The target was L-rhamnose mutarotase from Actinomycetes, with the sequence: MVSTPTVDQILNDTTQKSDSRCGFVLRVREDKLDEYLQAHCHVWEEMRDALSRSGWRNYSLFVDPETAVVFGYFEADDVWQAMNCMENEEINTKWQAEMAQYFVQPDGGTNYFLSQYFYLQ

The starting antibody Fv, numbered sequentially along each chain, was: VH: QVQLVQSGAEVKKPGASVKVSCKASGYDFRYYRINWMRQAPGQGLEWMGWISYGSGGTTYADKFQGRVTFTLDTSISTAYMELSRLRSDDTAVYYCARLPMGFGQYEDHKWGQGTLVTVSS VL: DVVMTQSPLSLPVTLGQPASISCRSSQSFDNEADILRLHWYLQKPGQSPQLLIYLLSTRAWGVPDRFSGSGSGTDFTLKISRVEAEDVGVYYCMQGLNKRWTFGQGTKLEIK

Backbone model:
């Protein structure tokens, strides 16, 4: 029996994703969105340095103010290594703890990675 | 969101091996670690180690080093835990669970349903 | 690996009364980043463990504010200000220093 491919099959088989591009979602509390955005007007210099040291490039955060959903995107030579390096930064742990107050955290956490299914150079 | 579905219960004799599967679905899994835990009847939780979905790198808890092997089949988004030279005190429910990469966020409450492994003569 | 030692292992509590669970580590959590690697789980009867408190003191989604976590160095505490019937289960602390995880032995909370 032949069946239509599932979403999971399509996303697992795609050739459009790369080890150098990462998209993700953060869910921010609606009643805290303004404070969250203000914190990013003054991201700690040590945190900015850690991101650069870890190889994060073209790092952008986009927000839908009506839903308080934030989309993140960054590039690196190897996203896995860039994230692993960042995970090892002591300042990142402190920053994440500072930011934790702003997130909706249903079962399954407050952030997740998106699958890339289209790429145009 | 993310689901982790484990293989069914197994009955094994001492000296045999068991291989438990953990299939992930939903999102891009390249950046996650898959953790393995077990819980003997009436006992507490034990962490057995993790495997990195992105790199295939492994870390094993000291107690299980040399008896447990973690593997991946990335084409079907499935992690495996194999425990060898089984003894009766290996009777337990075995869990897989996922943790977020690089941000200090937790997804360990996203646990598989558990797999009962019974080791009896 | 870091050993986490919980006390008490059995905790019968009268409804409405406070409860406190202690977790002590074999290694000191020496700085602000380290103590954030201490977490708490609740396993209700017949269920998989569920996250209760993470990053030392942050409540997981849906966890009532009668639960609080604190600690430093080697000593960590989970407090319940007023125990309710739904709180029955086994509580575990979990540490994550150096990306290696270990659990305490568990504390069984029961209503007396």
């Amino acid at each position: 029996m032949v069946s239509t491919p599932t979403v999971d099959q399509i996303l697992n088989d795609t050739t459009q994703k790369s080890d150098s591009r990462c998209g993700f979602v953060l869910r921010v509390r609606e009643d805290k969105l303004d404070e969250y955005l203000q914190a990013h007007c003054h991201v700690w210099e040590e945190m900015r340095d850690a991101l650069s040291r870890s190889g994060w490039r073209n790092y952008s955060l986009f927000v839908d103010p009506e839903t308080a959903v934030v989309f993140g995107y960054f590039e690196a030579d190897d996203v896995w290594q860039a994230m692993n390096c960042m995970e090892n930064e002591e300042i990142n742990t402190k920053w994440q703890a500072e930011m934790a107050q702003y997130f909706v955290q249903p079962d399954g956490g407050t952030n997740y990675f998106l699958s890339q299914y289209f790429y145009l150079q | 969101q993310v689901q982790l579905v484990q293989s069914g219960a197994e009955v094994k004799k001492p000296g045999a091996s068991v291989k438990v599967s953990c299939k992930a679905s939903g999102y891009d899994f390249r950046y996650y670690r898959i953790n393995w835990m077990r819980q003997a009847p009436g006992q507490g939780l034990e962490w057995m180690g993790w495997i990195s979905y992105g790199s295939g790198g492994t870390t094993y808890a000291d107690k299980f080093q040399g008896r447990v092997t973690f593997t991946l089949d990335t084409s079907i988004s499935t992690a495996y835990m194999e425990l060898s030279r089984l003894r009766s005190d290996d009777t337990a429910v075995y869990y897989c669970a996922r943790l977020p990469m690089g941000f200090g966020q937790y997804e360990d409450h996203k646990w598989g349903q558990g797999t009962l492994v019974t080791v009896s003569s | 690996d870091v050993v986490m030692t919980q006390s008490p292992l059995s905790l019968p509590v009268t409804l409405g009364q406070p409860a406190s669970i202690s977790c002590r580590s074999s290694q000191s959590f020496d700085n602000e980043a380290d103590i954030l690697r201490l977490h708490w789980y609740l396993q209700k009867p017949g269920q998989s463990p569920q996250l209760l408190i993470y990053l030392l003191s942050t409540r997981a989604w849906g966890v009532p504010d009668r639960f609080s976590g604190s600690g430093s160095g080697t000593d960590f505490t989970l407090k319940i200000s007023r125990v309710e019937a739904e709180d029955v289960g086994v509580y575990y602390c979990m540490q994550g220093l150096n990306k290696r995880w270990t659990f305490g032995q568990g504390t069984k909370l029961e209503i007396k």

All structures and changes in binding described here were predicted by computation, and none was observed in an experiment.

The first variant combined heavy Ser55 to Arg with heavy Gly57 to Val, and was predicted to improve binding. Both positions lay in CDR-H2, where the serine had rested against target Trp80. The arginine kept that contact and added salt bridges to target Asp19 and Asp78, while the valine reached Trp80 from a position that had made no steady contact. Elsewhere, heavy Asp28 met target Phe113, and the backbone of heavy Gly104 formed a hydrogen bond to target Gln96. A positive charge beside two carboxylates and more nonpolar surface against the indole were both plausible gains, although their shares could not be separated. This variant became the template, the design on which further edits were made.

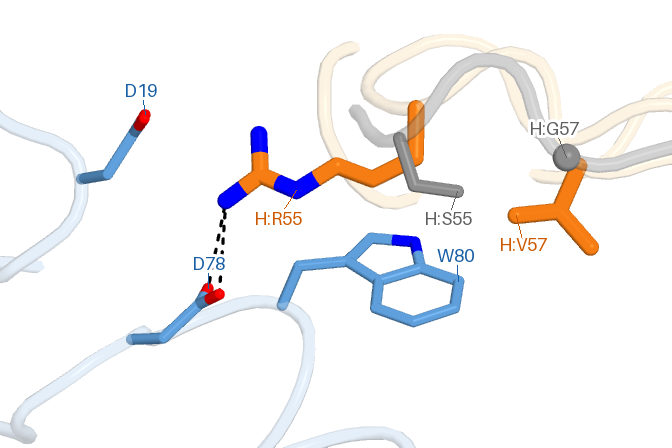
Heavy Ser55 to Arg and Gly57 to Val beside target Asp19, Asp78 and Trp80, with old side chains in gray, new ones in orange and target residues in blue. The close-ups each come from a single predicted structure, whose polar contacts are dashed; the description keeps to bonds found in a majority of the models.

Heavy Arg55 to Asp, together with light Arg37 to Thr, was predicted to impair binding. The aspartate lay against target Trp80 and hydrogen-bonded to it, but gave up both salt bridges and brought a negative charge to an acidic patch. In CDR-L1, the arginine had hydrogen-bonded to target Thr93 and the backbone of target Glu87, whereas the much shorter threonine had no steady partner. The salt bridge from light Glu32 to target Lys94 also disappeared. Either edit could have accounted for the decline, and neither was kept.

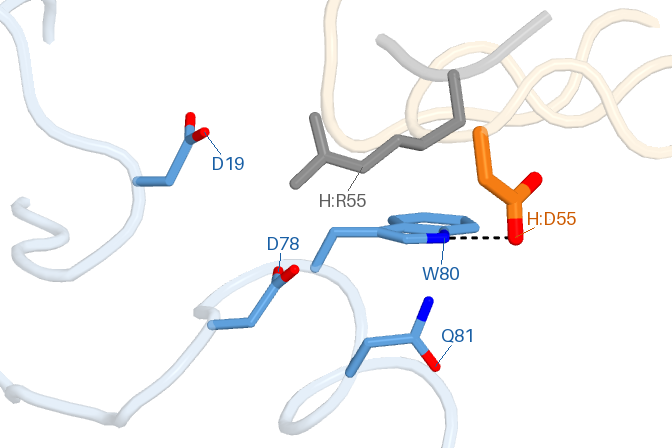
Heavy Arg55 to Asp, with target Asp19, Asp78, Trp80 and Gln81.

Pairing heavy Tyr106 to Gly with light Tyr54 to Phe left predicted binding about the same. The CDR-H3 tyrosine had lacked a steady contact, and the glycine made a main-chain hydrogen bond to the backbone of target Gly109. In the light framework, the tyrosine had only grazed target Ala100 and Val104, while the phenylalanine settled against target Ala100 and Gln105. These gains may have been offset as heavy Val57 left target Trp80 and light Arg37 lost its bond to target Glu87. The template was unchanged.

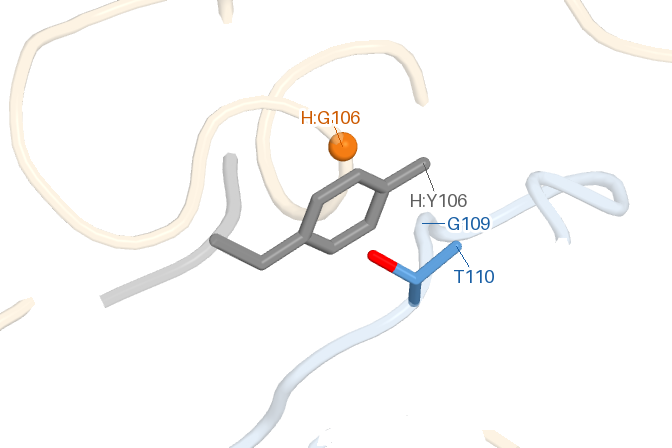
Heavy Tyr106 to Gly near target Gly109 and Thr110, with the old binder superimposed on the new pose.

A variant carrying only light Asn31 to Arg was predicted to bind about as well as the template. The CDR-L1 asparagine had hydrogen-bonded to target Glu90, and the arginine lay against the same residue without forming a salt bridge. Placing an opposite charge nearby thus brought no evident advantage, and the edit was set aside.

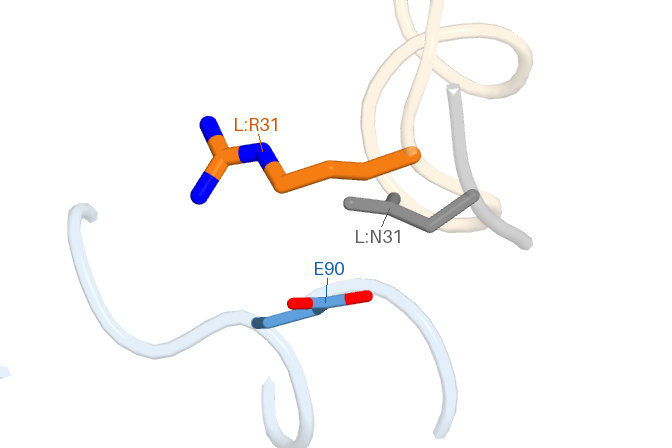
Light Asn31 to Arg beside target Glu90.

Heavy Ser52 to Trp, in CDR-H2, had little effect on the predicted stability of the complex. The serine had touched target Trp80, and the tryptophan extended this contact to target Asn84, while heavy Asp28 lost touch with target Phe113. The site appeared to have room for a large ring without rewarding the extra surface, and the serine stayed.

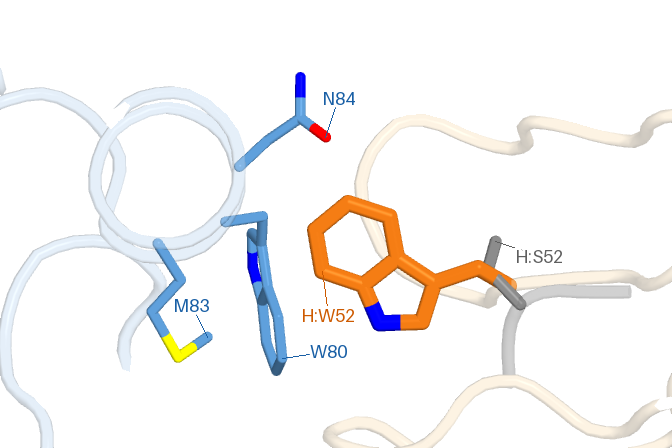
Heavy Ser52 to Trp, with target Trp80, Met83 and Asn84.

Light Ala33 to Glu was predicted to destabilize the complex. This CDR-L1 alanine had sat against Glu90 and Thr93 on a target helix. The glutamate kept those contacts and gained a salt bridge to target Lys94, but its carboxylate also came close to that of Glu90. The hydrogen bonds from light Asn31 to target Glu90 and from light Arg37 to the target Glu87 backbone were lost. Repulsion and the disturbance of neighboring bonds probably outweighed the new ion pair, and the edit was discarded.

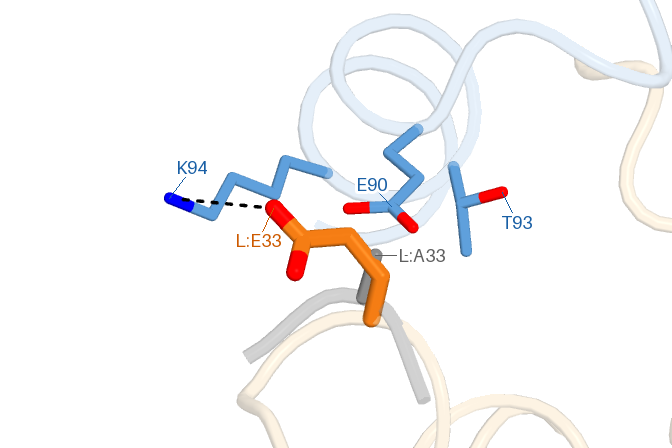
Light Ala33 to Glu among target Glu90, Thr93 and Lys94.

At the same position, the variant with light Ala33 to Thr was predicted to bind worse than the template. Threonine touched target Glu90, Thr93 and Lys94 and hydrogen-bonded to Glu90. However, light Arg37 again lost its bond to target Glu87, and heavy Gly104 lost its bond to target Gln96. Because a neutral replacement also fared poorly, charge could not be the whole explanation. More likely, both larger side chains upset the close fit that alanine allowed against the helix. The alanine was retained.

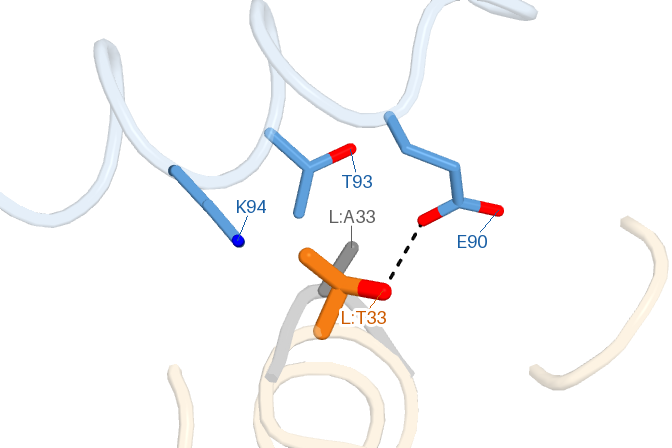
Light Ala33 to Thr among target Glu90, Thr93 and Lys94.

In CDR-H3, heavy Gly104 to Phe was predicted to stabilize the complex. The glycine had offered only a backbone hydrogen bond to target Gln96. In its place, the phenyl ring lay against Phe24, Leu26, Asn111 and Phe113 on the target's strands, and the adjacent heavy Phe103 gained contacts with target Met86 and Asn92. Covering this largely hydrophobic surface apparently more than repaid the loss of contacts between heavy Val57 and target Trp80 and between light Arg37 and target Glu87. This variant became the template.

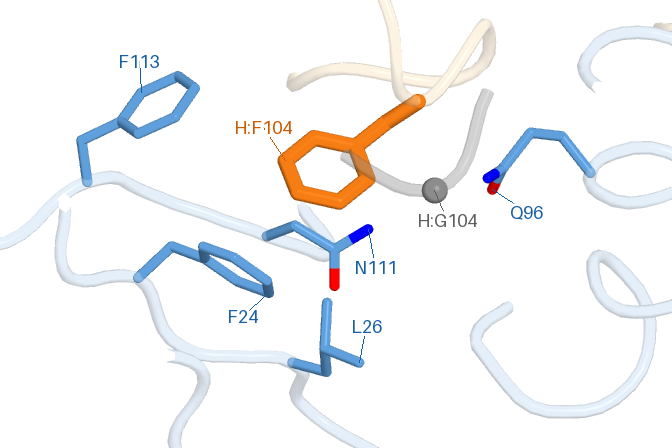
Heavy Gly104 to Phe with target Phe24, Leu26, Gln96, Asn111 and Phe113, the old binder overlaid on the new pose.

Heavy Phe103 to Pro, combined with light Arg37 to Tyr, was predicted neither to improve nor to impair binding appreciably. The phenylalanine had contacted target Trp56, Met83, Met86 and Asn92, with a backbone hydrogen bond to Asn92. Proline, which has no amide hydrogen to donate, touched only target Phe24 and Trp56. The tyrosine preserved the arginine's contact and hydrogen bond with target Thr93. New contacts elsewhere, including a hydrogen bond from heavy Ser52 to target Trp80, may have balanced the losses, or one edit may have masked the other. Neither was carried forward.

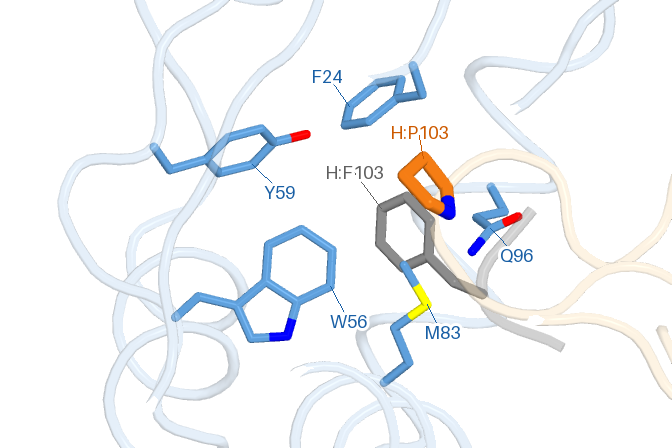
Heavy Phe103 to Pro with target Phe24, Trp56, Tyr59, Met83 and Gln96, the old binder overlaid on the new pose.

The variant with heavy Tyr27 to Met and light Asn31 to His was predicted to bind worse. In the template, the CDR-H1 tyrosine hydrogen-bonded to target Asp8 and leaned on both Asp8 and Leu11, whereas the methionine lay against target Tyr112. The histidine stayed beside target Glu90 without the asparagine's hydrogen bond. Since arginine at light position 31 had earlier given up that bond at no clear cost, removing the tyrosine was the likelier cause, although no variant isolated it. The template stood.

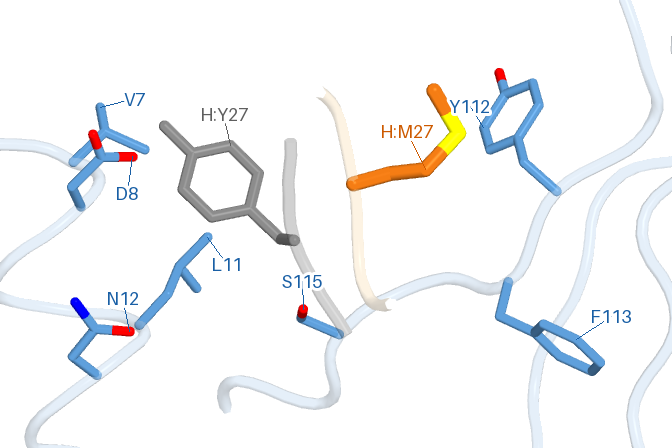
Heavy Tyr27 to Met, with target Val7, Asp8, Leu11, Asn12, Tyr112, Phe113 and Ser115.

Heavy Asp28 to Asn, also in CDR-H1, made little difference to predicted binding. The aspartate had touched target Leu114, and the similarly sized amide also reached target Phe113 and Ser115. Neither formed a hydrogen bond or salt bridge in this comparison, which suggested that the charge mattered little here. The edit was not adopted.

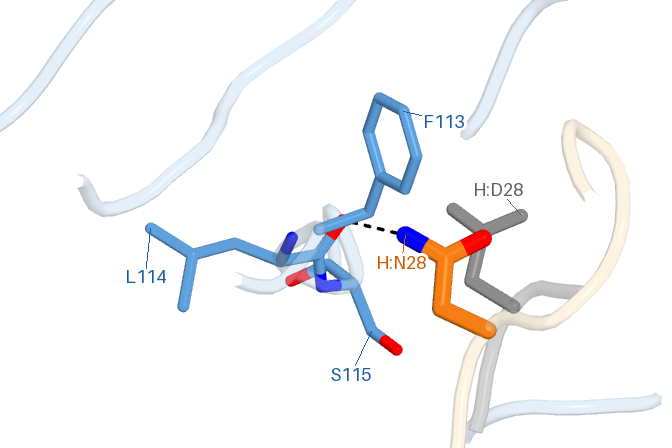
Heavy Asp28 to Asn alongside target Phe113, Leu114 and Ser115.

With heavy Tyr32 to Arg, the complex was predicted to be about as stable as before. The CDR-H1 tyrosine had rested on target Phe113 and hydrogen-bonded to its backbone. The arginine still rested there but bonded to the side chain and backbone of target Asn111. This looked like an even exchange between residues that can each provide a flat surface and a hydrogen-bond donor, and the tyrosine remained.

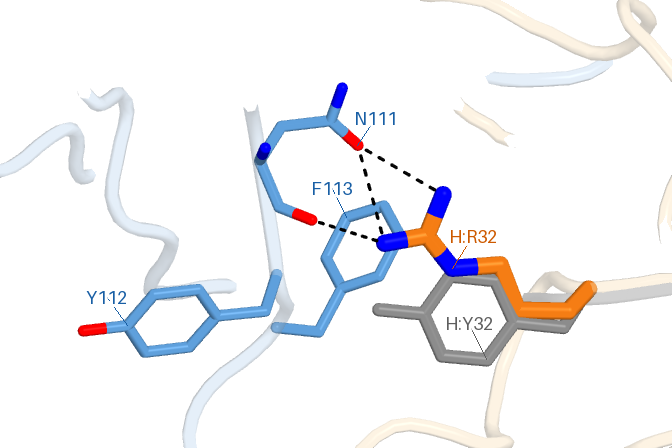
Heavy Tyr32 to Arg alongside target Asn111, Tyr112 and Phe113.

Heavy Val57 to Ala and heavy Phe104 to Thr were together predicted to impair binding. The valine had only brushed target Trp80 in this template, and the alanine made no lasting contact. The threonine left the strand surface that the ring had covered, instead touching target Trp56 and making backbone hydrogen bonds to target Asn92 and Gln96. Heavy Phe103, in turn, no longer lay against Trp56 or Asn92. The result was consistent with polar bonds being a poor substitute for the buried ring, although a contribution from position 57 could not be excluded. Both edits were dropped.

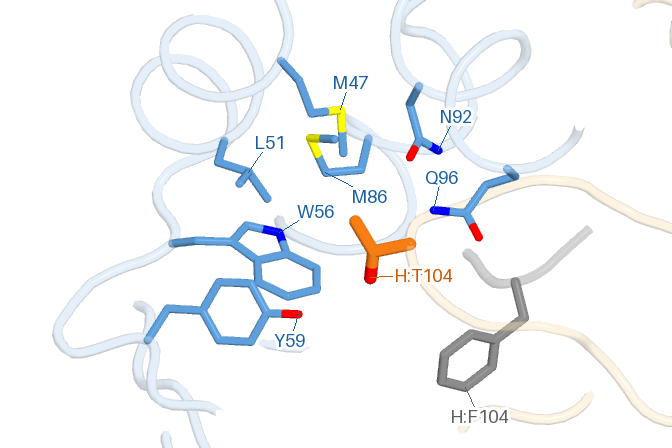
Heavy Phe104 to Thr with target Met47, Leu51, Trp56, Tyr59, Met86, Asn92 and Gln96, the old binder superimposed on the new pose.

The variant with heavy Ser52 to Asp was predicted to bind better. The serine had no steady contact in this template, whereas the aspartate lay against target Trp80 and hydrogen-bonded to it, a carboxylate being a good acceptor for the indole NH. Heavy Val57 returned to Trp80, heavy Tyr31 met target Met83, and the backbone of heavy Gly102 bonded to target Glu87, although light Lys99 lost its bond to target Asn84. The new hydrogen bond may have helped to seat the surrounding heavy-chain loops. This variant became the template.

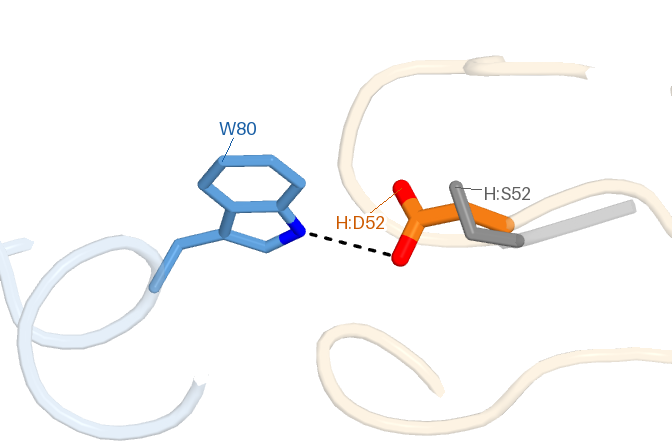
Heavy Ser52 to Asp beside target Trp80.

Heavy Asp52 to Phe was predicted to destabilize the complex severely. The ring touched target Trp80 and Asn84 but could not replace the hydrogen bond. Contacts also shifted in CDR-H1, where a few were gained but heavy Tyr27 lost its hold on target Asp8 and Leu11. Bulk alone was an unconvincing explanation, because tryptophan had been tolerated here in place of serine in an earlier template. The loss of the polar anchor, together with the wider rearrangement, seemed more likely. The aspartate was kept.

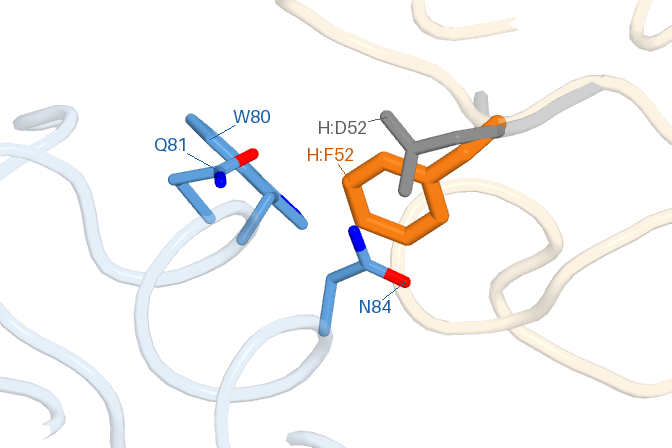
Heavy Asp52 to Phe with target Trp80, Gln81 and Asn84, the old binder superimposed on the new pose.

The best design overall carried four edits, all in the heavy chain: Ser52 to Asp, Ser55 to Arg, Gly57 to Val and Gly104 to Phe. It was predicted to bind far better than the starting antibody, and its interface was modelled with confidence. Its sequence was: VH: QVQLVQSGAEVKKPGASVKVSCKASGYDFRYYRINWMRQAPGQGLEWMGWIDYGRGVTTYADKFQGRVTFTLDTSISTAYMELSRLRSDDTAVYYCARLPMGFFQYEDHKWGQGTLVTVSS VL: DVVMTQSPLSLPVTLGQPASISCRSSQSFDNEADILRLHWYLQKPGQSPQLLIYLLSTRAWGVPDRFSGSGSGTDFTLKISRVEAEDVGVYYCMQGLNKRWTFGQGTKLEIK

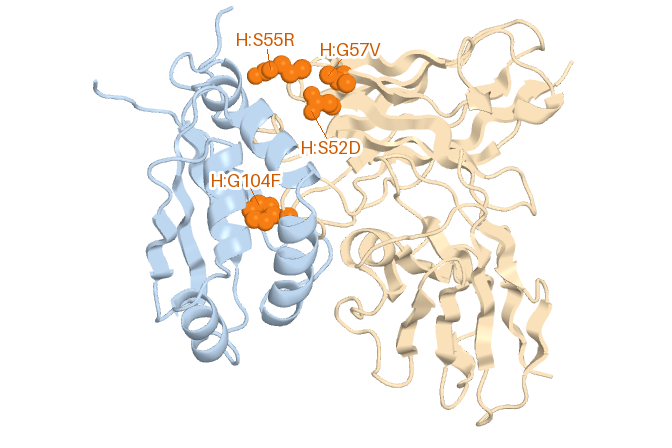
The whole final complex, with the target in pale blue, the binder in pale orange and side chains that differ from the start as orange spheres.

Taken together, the predictions favored a binder that engaged two patches of this target with different chemistry. The hydrophobic surface formed by target Phe24, Leu26 and Phe113 was best served by an aromatic ring at heavy position 104, in preference to glycine or a small polar residue. Target Trp80 and the nearby aspartates suited a small hydrogen-bond acceptor at heavy 52, along with a long cationic side chain at heavy 55 and a compact nonpolar one at heavy 57, although those two positions were only ever edited in combination with others. Phenylalanine in place of the acceptor at heavy 52 was strongly disfavored, and an acid at heavy 55 was probably unfavorable.

Around these patches, the predictions favored keeping light position 33 as small as alanine against the target helix and, more tentatively, keeping a tyrosine at heavy 27 for target Asp8 and a donor at light 37 long enough to reach target Thr93. Heavy positions 28 and 32 and light position 31 each tolerated a polar replacement without benefit. Enlarging a side chain merely to add contacts was not rewarded, particularly where it cost neighboring residues their hydrogen bonds.